# Fitting a Minibinder to a Cof-Type Hydrolase

The chosen site on this Cof-type HAD-IIB family hydrolase from Erysipelotrichaceae poses a mixed chemical problem. Much of it is loop, with acidic side chains and exposed backbone lying beside aromatic rings. A binder has to cover the nonpolar patches while compensating polar groups for the water they lose.

The target sequence: MIKIVFFDMDGTLLDYGADMPSASTMLALRALQDKGVKIVVATGRPPYATPRFPGVEWDASIHFNGSLAFVHDTIVHATTISPADIEKLRHWSQKNGKPVLFAAKQEMRAPFFDPLLEEYMAIARQHCEVIEPERDLETFLDQPIYQGMIAMPVTEKETLLDGLESVDMVGWYPTASDLVPKGSSKGASVQKVLAYFGFSKAEAMAFGDGDNDLEMLQAVGLPVSMGNATPAVRQAARFVTRSVKADGIAYALRHFEVLA

The starting design, a helical minibinder of 91 residues: MSRARIEEVKRRLDRVNKELKEVFRDIIDVLSKFNPDIGNRQDLVKTFAEHRNDPELSKLLEEMRKLFREKRRLRALLDRLEAELEREERR

Here is the predicted structure of the unmutated complex.
Amino acid sequence: MIKIVFFDMDGTLLDYGADMPSASTMLALRALQDKGVKIVVATGRPPYATPRFPGVEWDASIHFNGSLAFVHDTIVHATTISPADIEKLRHWSQKNGKPVLFAAKQEMRAPFFDPLLEEYMAIARQHCEVIEPERDLETFLDQPIYQGMIAMPVTEKETLLDGLESVDMVGWYPTASDLVPKGSSKGASVQKVLAYFGFSKAEAMAFGDGDNDLEMLQAVGLPVSMGNATPAVRQAARFVTRSVKADGIAYALRHFEVLA
Amino acid sequence: MSRARIEEVKRRLDRVNKELKEVFRDIIDVLSKFNPDIGNRQDLVKTFAEHRNDPELSKLLEEMRKLFREKRRLRALLDRLEAELEREERR
């Protein structure tokens, strides 16, 4: 019996360019809540850029692709870039004149921007403010940092990552990359959320469309691929539902009799 | 006084946010012309990489960068105006 369902956001709950899920998806989310099935959003977006949907109250949320996860207001999982690596990134940024953006729990800051980082933030729909002087940036960086961003293709990562031990670089945009804590994944956060509620893998269902969802799908007993998903996601799933444009979430929930 | 300026800056921020959404949608439309079968973010990224020098796409990206800079300027201005109002009302 399914007791909890995890949902990726972009390409799963939301079509690209959309601000709201379809009416069918919204009804399905509310019906899950009415049955006492836990609903969890699992997204690459930070908490402050994750939209709220009317009538939907997430029982847990996973942000920064797994670096930060909440059950209600309680952090159940956190993975950060180490202070030593943050200092190395700051030094590298100053030496090379290349800005690095740092994302904390409630905001993002950078010491300056270049045009490609501005483009990346706009495409990613992220807000970030410049922080000066350098002393104020140092104070901001005393808190946990869950992600960075840099206008550098992932193919050039060796020029940045040499000597860094707690951070990796992942690319989804041609001219910019995210700096992520090593060990961060949606799957790791899913496991922590399941442990918090005392649910087994067999009691968990998940929906995803992108390769960043593969570890989440592996962490549940009923992995479902959206019809618009990558080939790897479709191959990893127990069931391939209809696309995000064709109400694939509601279709799969009825198919498996999670909803009537 | 400062309240009227604050409301004007808020209205300008709203306009910039709406324009950013429109430009983003126009970018998606351009990419969809090159690849009508875009289904996920990886499809978008591949299509963008293959066509990043397209004149229409480049123009939209420049507009997006300009709007993002305007948004930052307006938010900084709003922060200053709200701080000034708080000081004045404390008197």
């Amino acid at each position: 019996m399914i007791k909890i369902v995890f949902f990726d956001m972009d390409g799963t709950l939301l079509d690209y360019g959309a601000d709201m899920p379809s009416a069918s998806t919204m009804l399905a989310l509310r019906a899950l809540q009415d049955k006492g099935v836990k609903i969890v959003v699992a997204t690459g977006r930070p908490p402050y850029a994750t939209p709220r949907f009317p009538g939907v109250e997430w029982d847990a949320s996973i942000h920064f692709n797994g670096s930060l996860a909440f059950v209600h207001d309680t952090i159940v999982h956190a993975t950060t870039i180490s202070p030593a690596d943050i200092e190395k990134l700051r030094h590298w940024s100053q030496k090379n004149g290349k800005p690095v953006l740092f994302a904390a729990k409630q905001e993002m800051r950078a010491p300056f921007f270049d045009p490609l980082l501005e483009e990346y933030m706009a495409i990613a729909r992220q807000h970030c403010e410049v922080i000066e002087p350098e002393r104020d940036l140092e104070t901001f960086l005393d808190q946990p940092i869950y992600q960075g961003m840099i206008a550098m293709p992932v193919t050039e990562k060796e020029t940045l990552l040499d000597g860094l031990e707690s951070v990796d670089m992942v690319g989804w945009y041609p001219t910019a990359s995210d700096l992520v804590p090593k060990g961060s994944s949606k799957g790791a956060s899913v496991q922590k959320v399941l442990a918090y509620f005392g649910f087994s893998k067999a009691e968990a269902m998940a929906f995803g469309d992108g390769d960043n969802d593969l570890e989440m799908l592996q962490a549940v007993g009923l992995p479902v691929s959206m019809g618009n998903a990558t080939p790897a996601v479709r191959q990893a799933a127990r069931f391939v539902t209809r696309s995000v444009k064709a109400d694939g979430i509601a279709y799969a929930l009825r198919h498996f009799e999670v909803l009537a | 006084m400062s309240r009227a300026r604050i409301e004007e800056v808020k209205r300008r921020l709203d306009r910039v946010n709406k324009e950013l959404k429109e430009v983003f949608r126009d970018i998606i439309d351009v990419l969809s012309k090159f690849n009508p079968d875009i289904g996920n973010r990886q499809d978008l990224v591949k299509t963008f990489a293959e066509h990043r020098n397209d004149p229409e796409l480049s123009k939209l990206l420049e507009e997006m960068r300009k709007l993002f800079r305007e948004k930052r300027r307006l938010r900084a201005l709003l922060d200053r105006l709200e701080a000034e109002l708080e000081r004045e009302e404390r008197r």

All structures here were modeled, so every binding effect is a prediction and none is a measurement. Each step made one or two substitutions in the running best of the binder and was compared with it.

## Helix 3 and the approach to helix 2

The first step combined R72Y and R75S in helix 3. The predicted verdict was neutral. The binder's R72 had rested on the target's F113 and formed a salt bridge with E118, whereas the tyrosine lay against target V130. Binder R75 had only grazed target H127 and E129, and the serine hydrogen-bonded to E129. The new contacts may have offset the lost ones, and the starting design remained the running best.

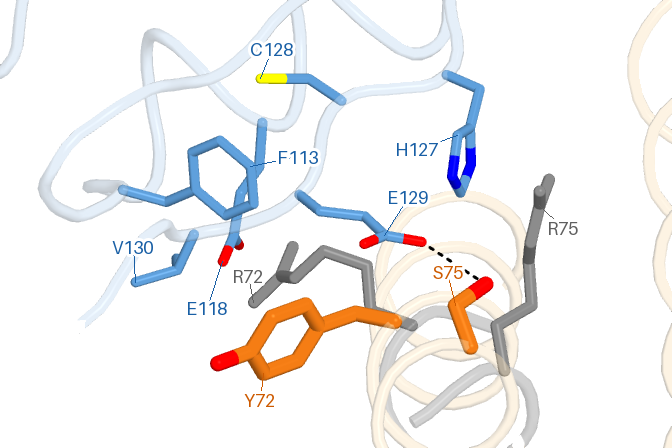
R72Y and R75S near target F113, E118, E129 and V130, with old side chains in gray, new ones in orange and target residues in blue. Throughout, dashed lines are the polar contacts of just the one model drawn; the discussion ignores those that don't recur across predictions.

The binder with N40D and R52F, in the loops on either side of helix 2, was predicted to bind far less avidly than the running best. Its N40 had hydrogen-bonded to the backbone of target N228, while its R52 had just brushed target T175. The variant could not be placed reliably on the target, so there were no new contacts to read. A carboxylate near the target's D209 might be repelled, but the loss could not be assigned to either substitution alone. Both were dropped.

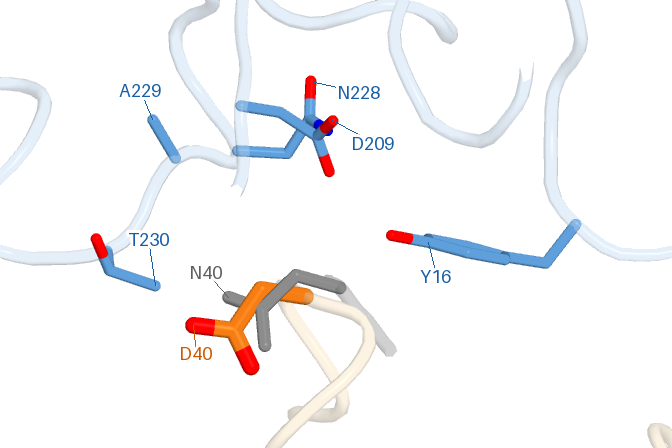
N40D with target Y16, D209, N228 and T230.

With Q42F in helix 2, predicted binding stayed level. The glutamine had hydrogen-bonded to both the side chain and backbone of target D211, and had packed against D211 and T230. Phenylalanine cannot make those bonds and found no lasting contact. The glutamine's bonds may have added little net benefit, as often happens where water competes, but it stayed in the running best.

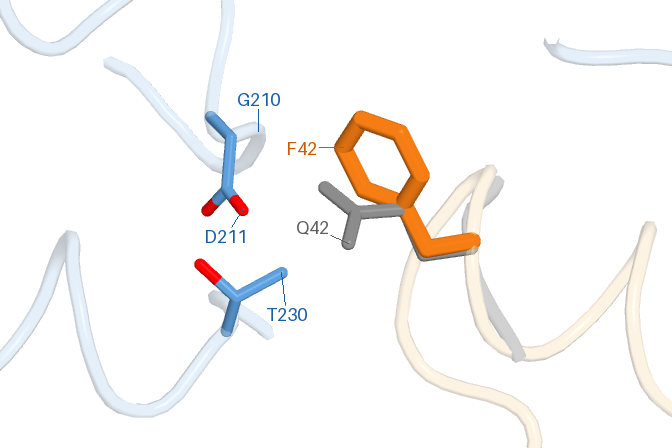
Q42F beside target D211 and T230.

Next came N40G, in the loop before helix 2. The verdict was a predicted loss. Glycine removed the amide that had bonded to the backbone of target N228, and the model again gave no trustworthy placement. Glycine also loosens a loop, so either the missing bond or the added flexibility could have been responsible.

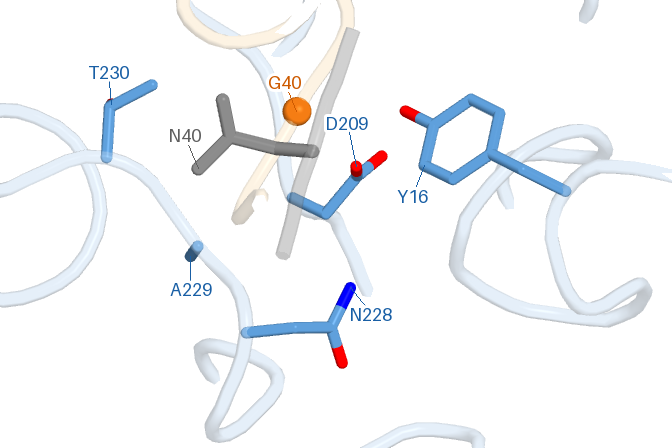
N40G near target D209, N228 and T230.

The binder with N40S was expected to bind less avidly than the running best. Serine only skimmed target Y16, D209, N228 and T230, without reproducing the hydrogen bond to the N228 backbone. Aspartate, glycine and serine all lack asparagine's amide, which suggested that this position needed a hydrogen-bond donor of the right reach. N40 was retained.

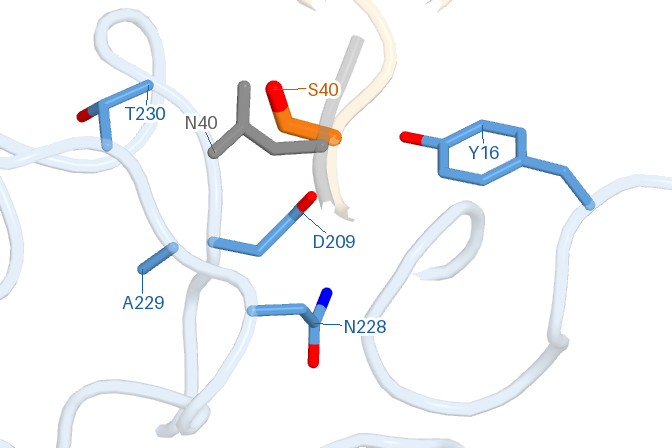
N40S among target Y16, D209, N228 and T230.

## The aromatic patch and the edge of helix 3

With A49M in helix 2, predicted binding rose. Both alanine and methionine packed against the target's P174, but the longer, flexible side chain probably covered more of the proline ring. Elsewhere, binder Q42 lost its packing against target T230, and binder L61 lost its contact with target E119. The substitution came out ahead despite this, and M49 entered the running best.

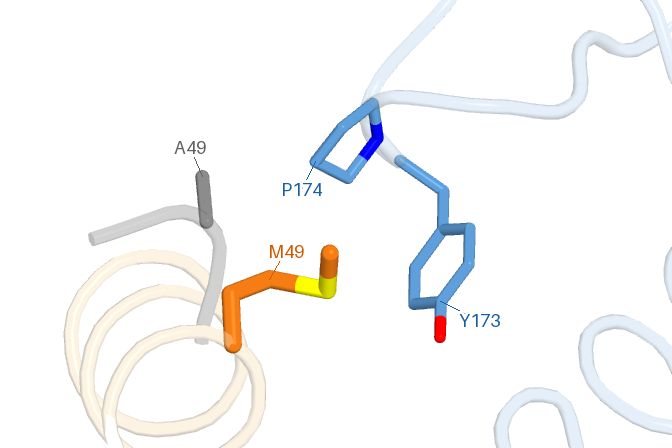
A49M beside target Y173 and P174.

The following step was A76R in helix 3. Its predicted verdict was neutral. The alanine had no persistent partner, and the arginine reached only the fringes of target V130 and E132, while binder N40 picked up packing against target T230. Such glancing contact was probably worth little, and the substitution was not kept.

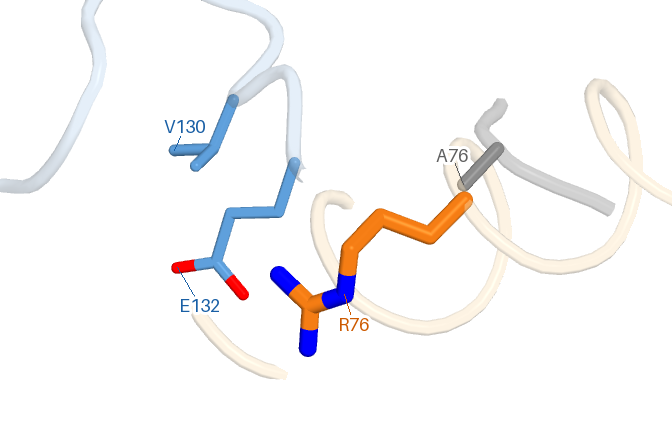
A76R near target V130 and E132.

The binder with R25K in helix 1 and V45A in helix 2 was expected to bind about as avidly as the running best. Binder R25 had formed a salt bridge with target D19, whereas the lysine leaned on target G17. Binder V45 had touched target W172, Y173 and P174, and the alanine still met both aromatic residues but not the proline. The paired trimming appeared to be tolerated, though neither change was carried forward.

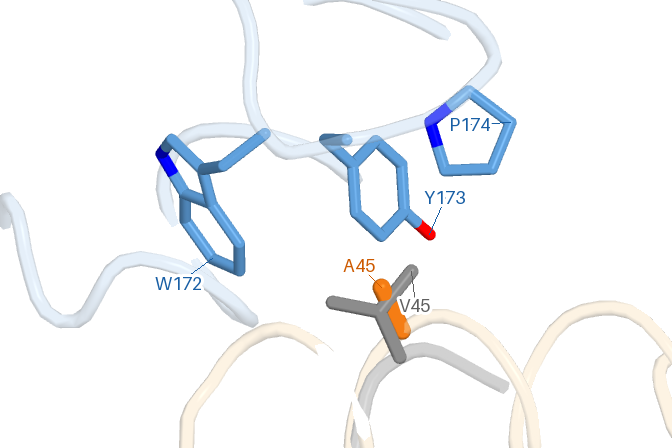
V45A against target W172, Y173 and P174.

## Helix 1 and the loop that follows

With S32R in helix 1 and L61M in helix 3, predicted binding rose. Neither old residue had a stable contact in the running best. The arginine formed a salt bridge with target D15 and hydrogen-bonded to the backbone of Y16, although it also came close to the positive charge of target K245. The methionine settled against target E119 and I123.

Both side chains seemed to bridge gaps that their predecessors had left open. Their separate contributions were unknown, and both joined M49 in the running best.

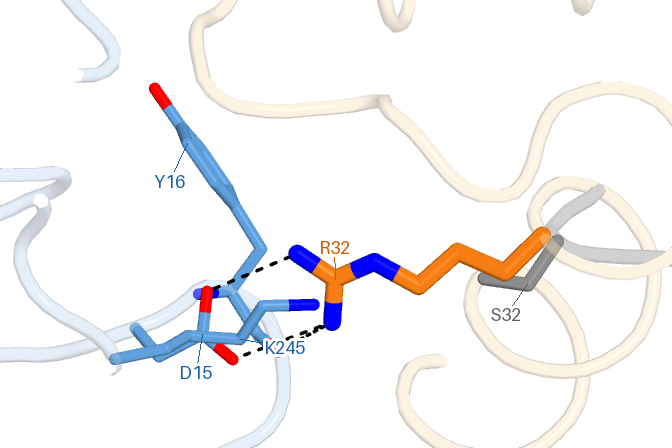
S32R with target D15, Y16 and K245.

Then came R32T and M61I at the same two positions. The verdict was a predicted loss. Threonine gave up the bonds to target D15 and Y16, and isoleucine lost the packing against target E119 and I123. A new contact between binder F68 and target H127 did not make up the difference. Both replacements are shorter and branch near the backbone, which again suggested that reach mattered at one or both positions. R32 and M61 stayed.

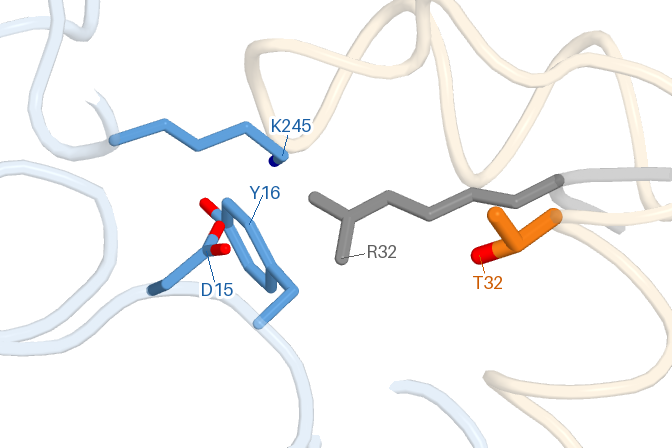
R32T near target D15, Y16 and K245.

The binder with G39N, in the loop after helix 1, was predicted to bind less avidly than the running best. The asparagine preserved the glycine's backbone hydrogen bond to target N228 and added packing against that residue. However, binder R25 lost its bond to the backbone of target G17, and binder R75 stopped packing against target E129. A side chain here may have nudged the whole binder out of position, so an added local contact did not mean a better interface. G39 was kept.

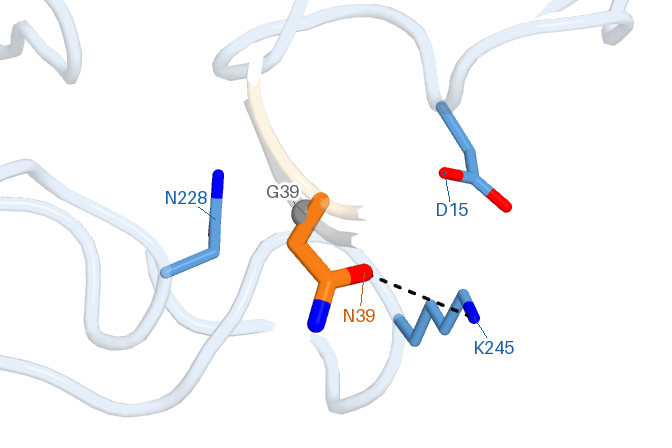
G39N with target D15, N228 and K245.

With K21M in helix 1, predicted binding stayed level. The lysine had formed a salt bridge with target D19 in the starting design, but by now it only grazed D19 and target R125. Methionine did the same, while binder R72 gained packing against target V130. Charge seemed to matter little at so marginal a contact, and the running best was unchanged.

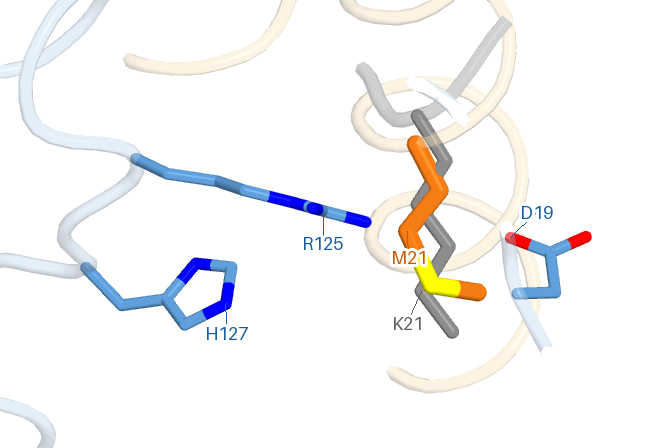
K21M near target D19, R125 and H127.

## The acidic helix and the face of helix 2

The next step was R65K in helix 3. The verdict was a predicted gain. The arginine had made only faint contact with target E118, whereas the lysine packed against E119. Binder M49 gained contact with target Y173 and binder F68 with target R125, while binder F48 lost contact with target I123. Since the charge was conserved, the benefit probably came from a slimmer side chain allowing a better fit. K65 was carried forward.

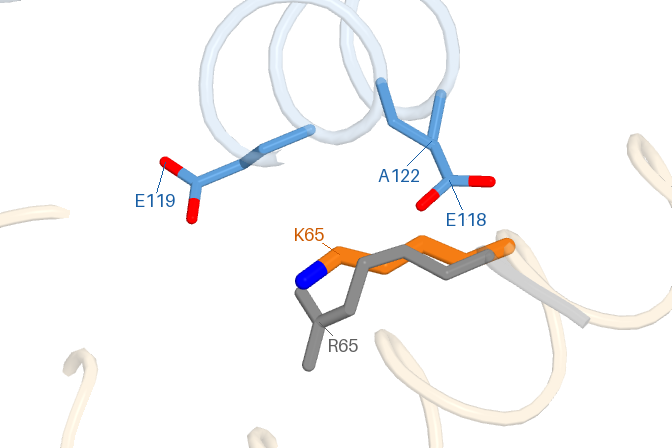
R65K beside target E118, E119 and A122.

The binder with F48H in helix 2 and A76R in helix 3 was expected to bind about as avidly as the running best. The phenylalanine had rested on target Y173, and the histidine met target I123 instead. Where alanine had lacked a partner, R76 packed against target E132 and formed a salt bridge with it, but binder R52 lost its salt bridge to target E119. These exchanges may have canceled out, and neither substitution was adopted.

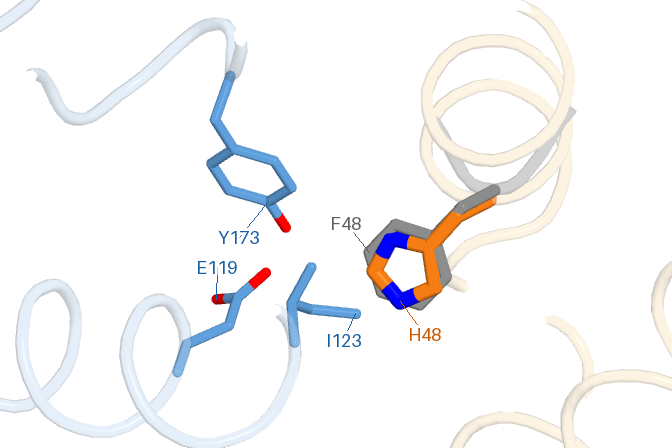
F48H with target E119, I123 and Y173.

With Q42M in helix 2, predicted binding dropped. The glutamine had been packing against target T230, and the methionine made only glancing contact with T230 and D211. Phenylalanine had lost contact here without a penalty in an earlier background, so the contacts did not fully explain this result. Q42 was retained.

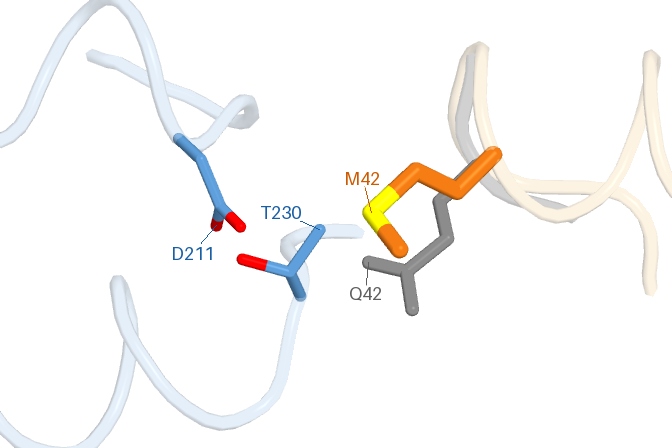
Q42M beside target D211 and T230.

## The whole interface

The overall best design carried S32R, A49M, L61M and R65K. It was predicted to bind far better than the starting design, with a confidently modeled interface.

Its sequence: MSRARIEEVKRRLDRVNKELKEVFRDIIDVLRKFNPDIGNRQDLVKTFMEHRNDPELSKLMEEMKKLFREKRRLRALLDRLEAELEREERR

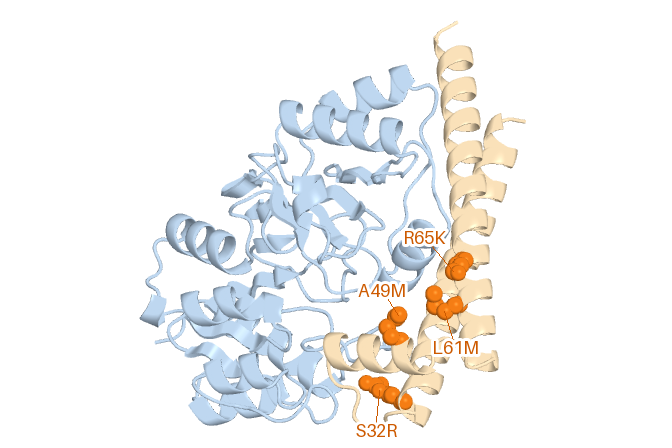
The final complex, with the target in pale blue, the binder in pale orange and side chains that differ from the start as orange spheres.

The predictions favored a binder whose loop held G39 and N40 against the target's N228, with glycine's small size and asparagine's amide intact. They favored nonpolar cover for target W172, Y173 and P174, supplied by binder V45, F48 and especially a long, flexible M49. As a pair, they favored arginine at binder position 32 for target D15 and Y16, and methionine at 61 for target I123. At binder position 65, lysine suited the target's acidic helix better than arginine.

Binder F24, L44, M64 and F68 supplied further packing but were never varied. Binder R25, R52, R69, R72 and R75 paired with target carboxylates in the final model, although an extra salt bridge did not guarantee a predicted gain.

The predictions argued against replacing N40, enlarging G39, putting methionine at 42, or shortening positions 32 and 61 together. Changes at the marginal positions 21 and 76 offered no computed advantage.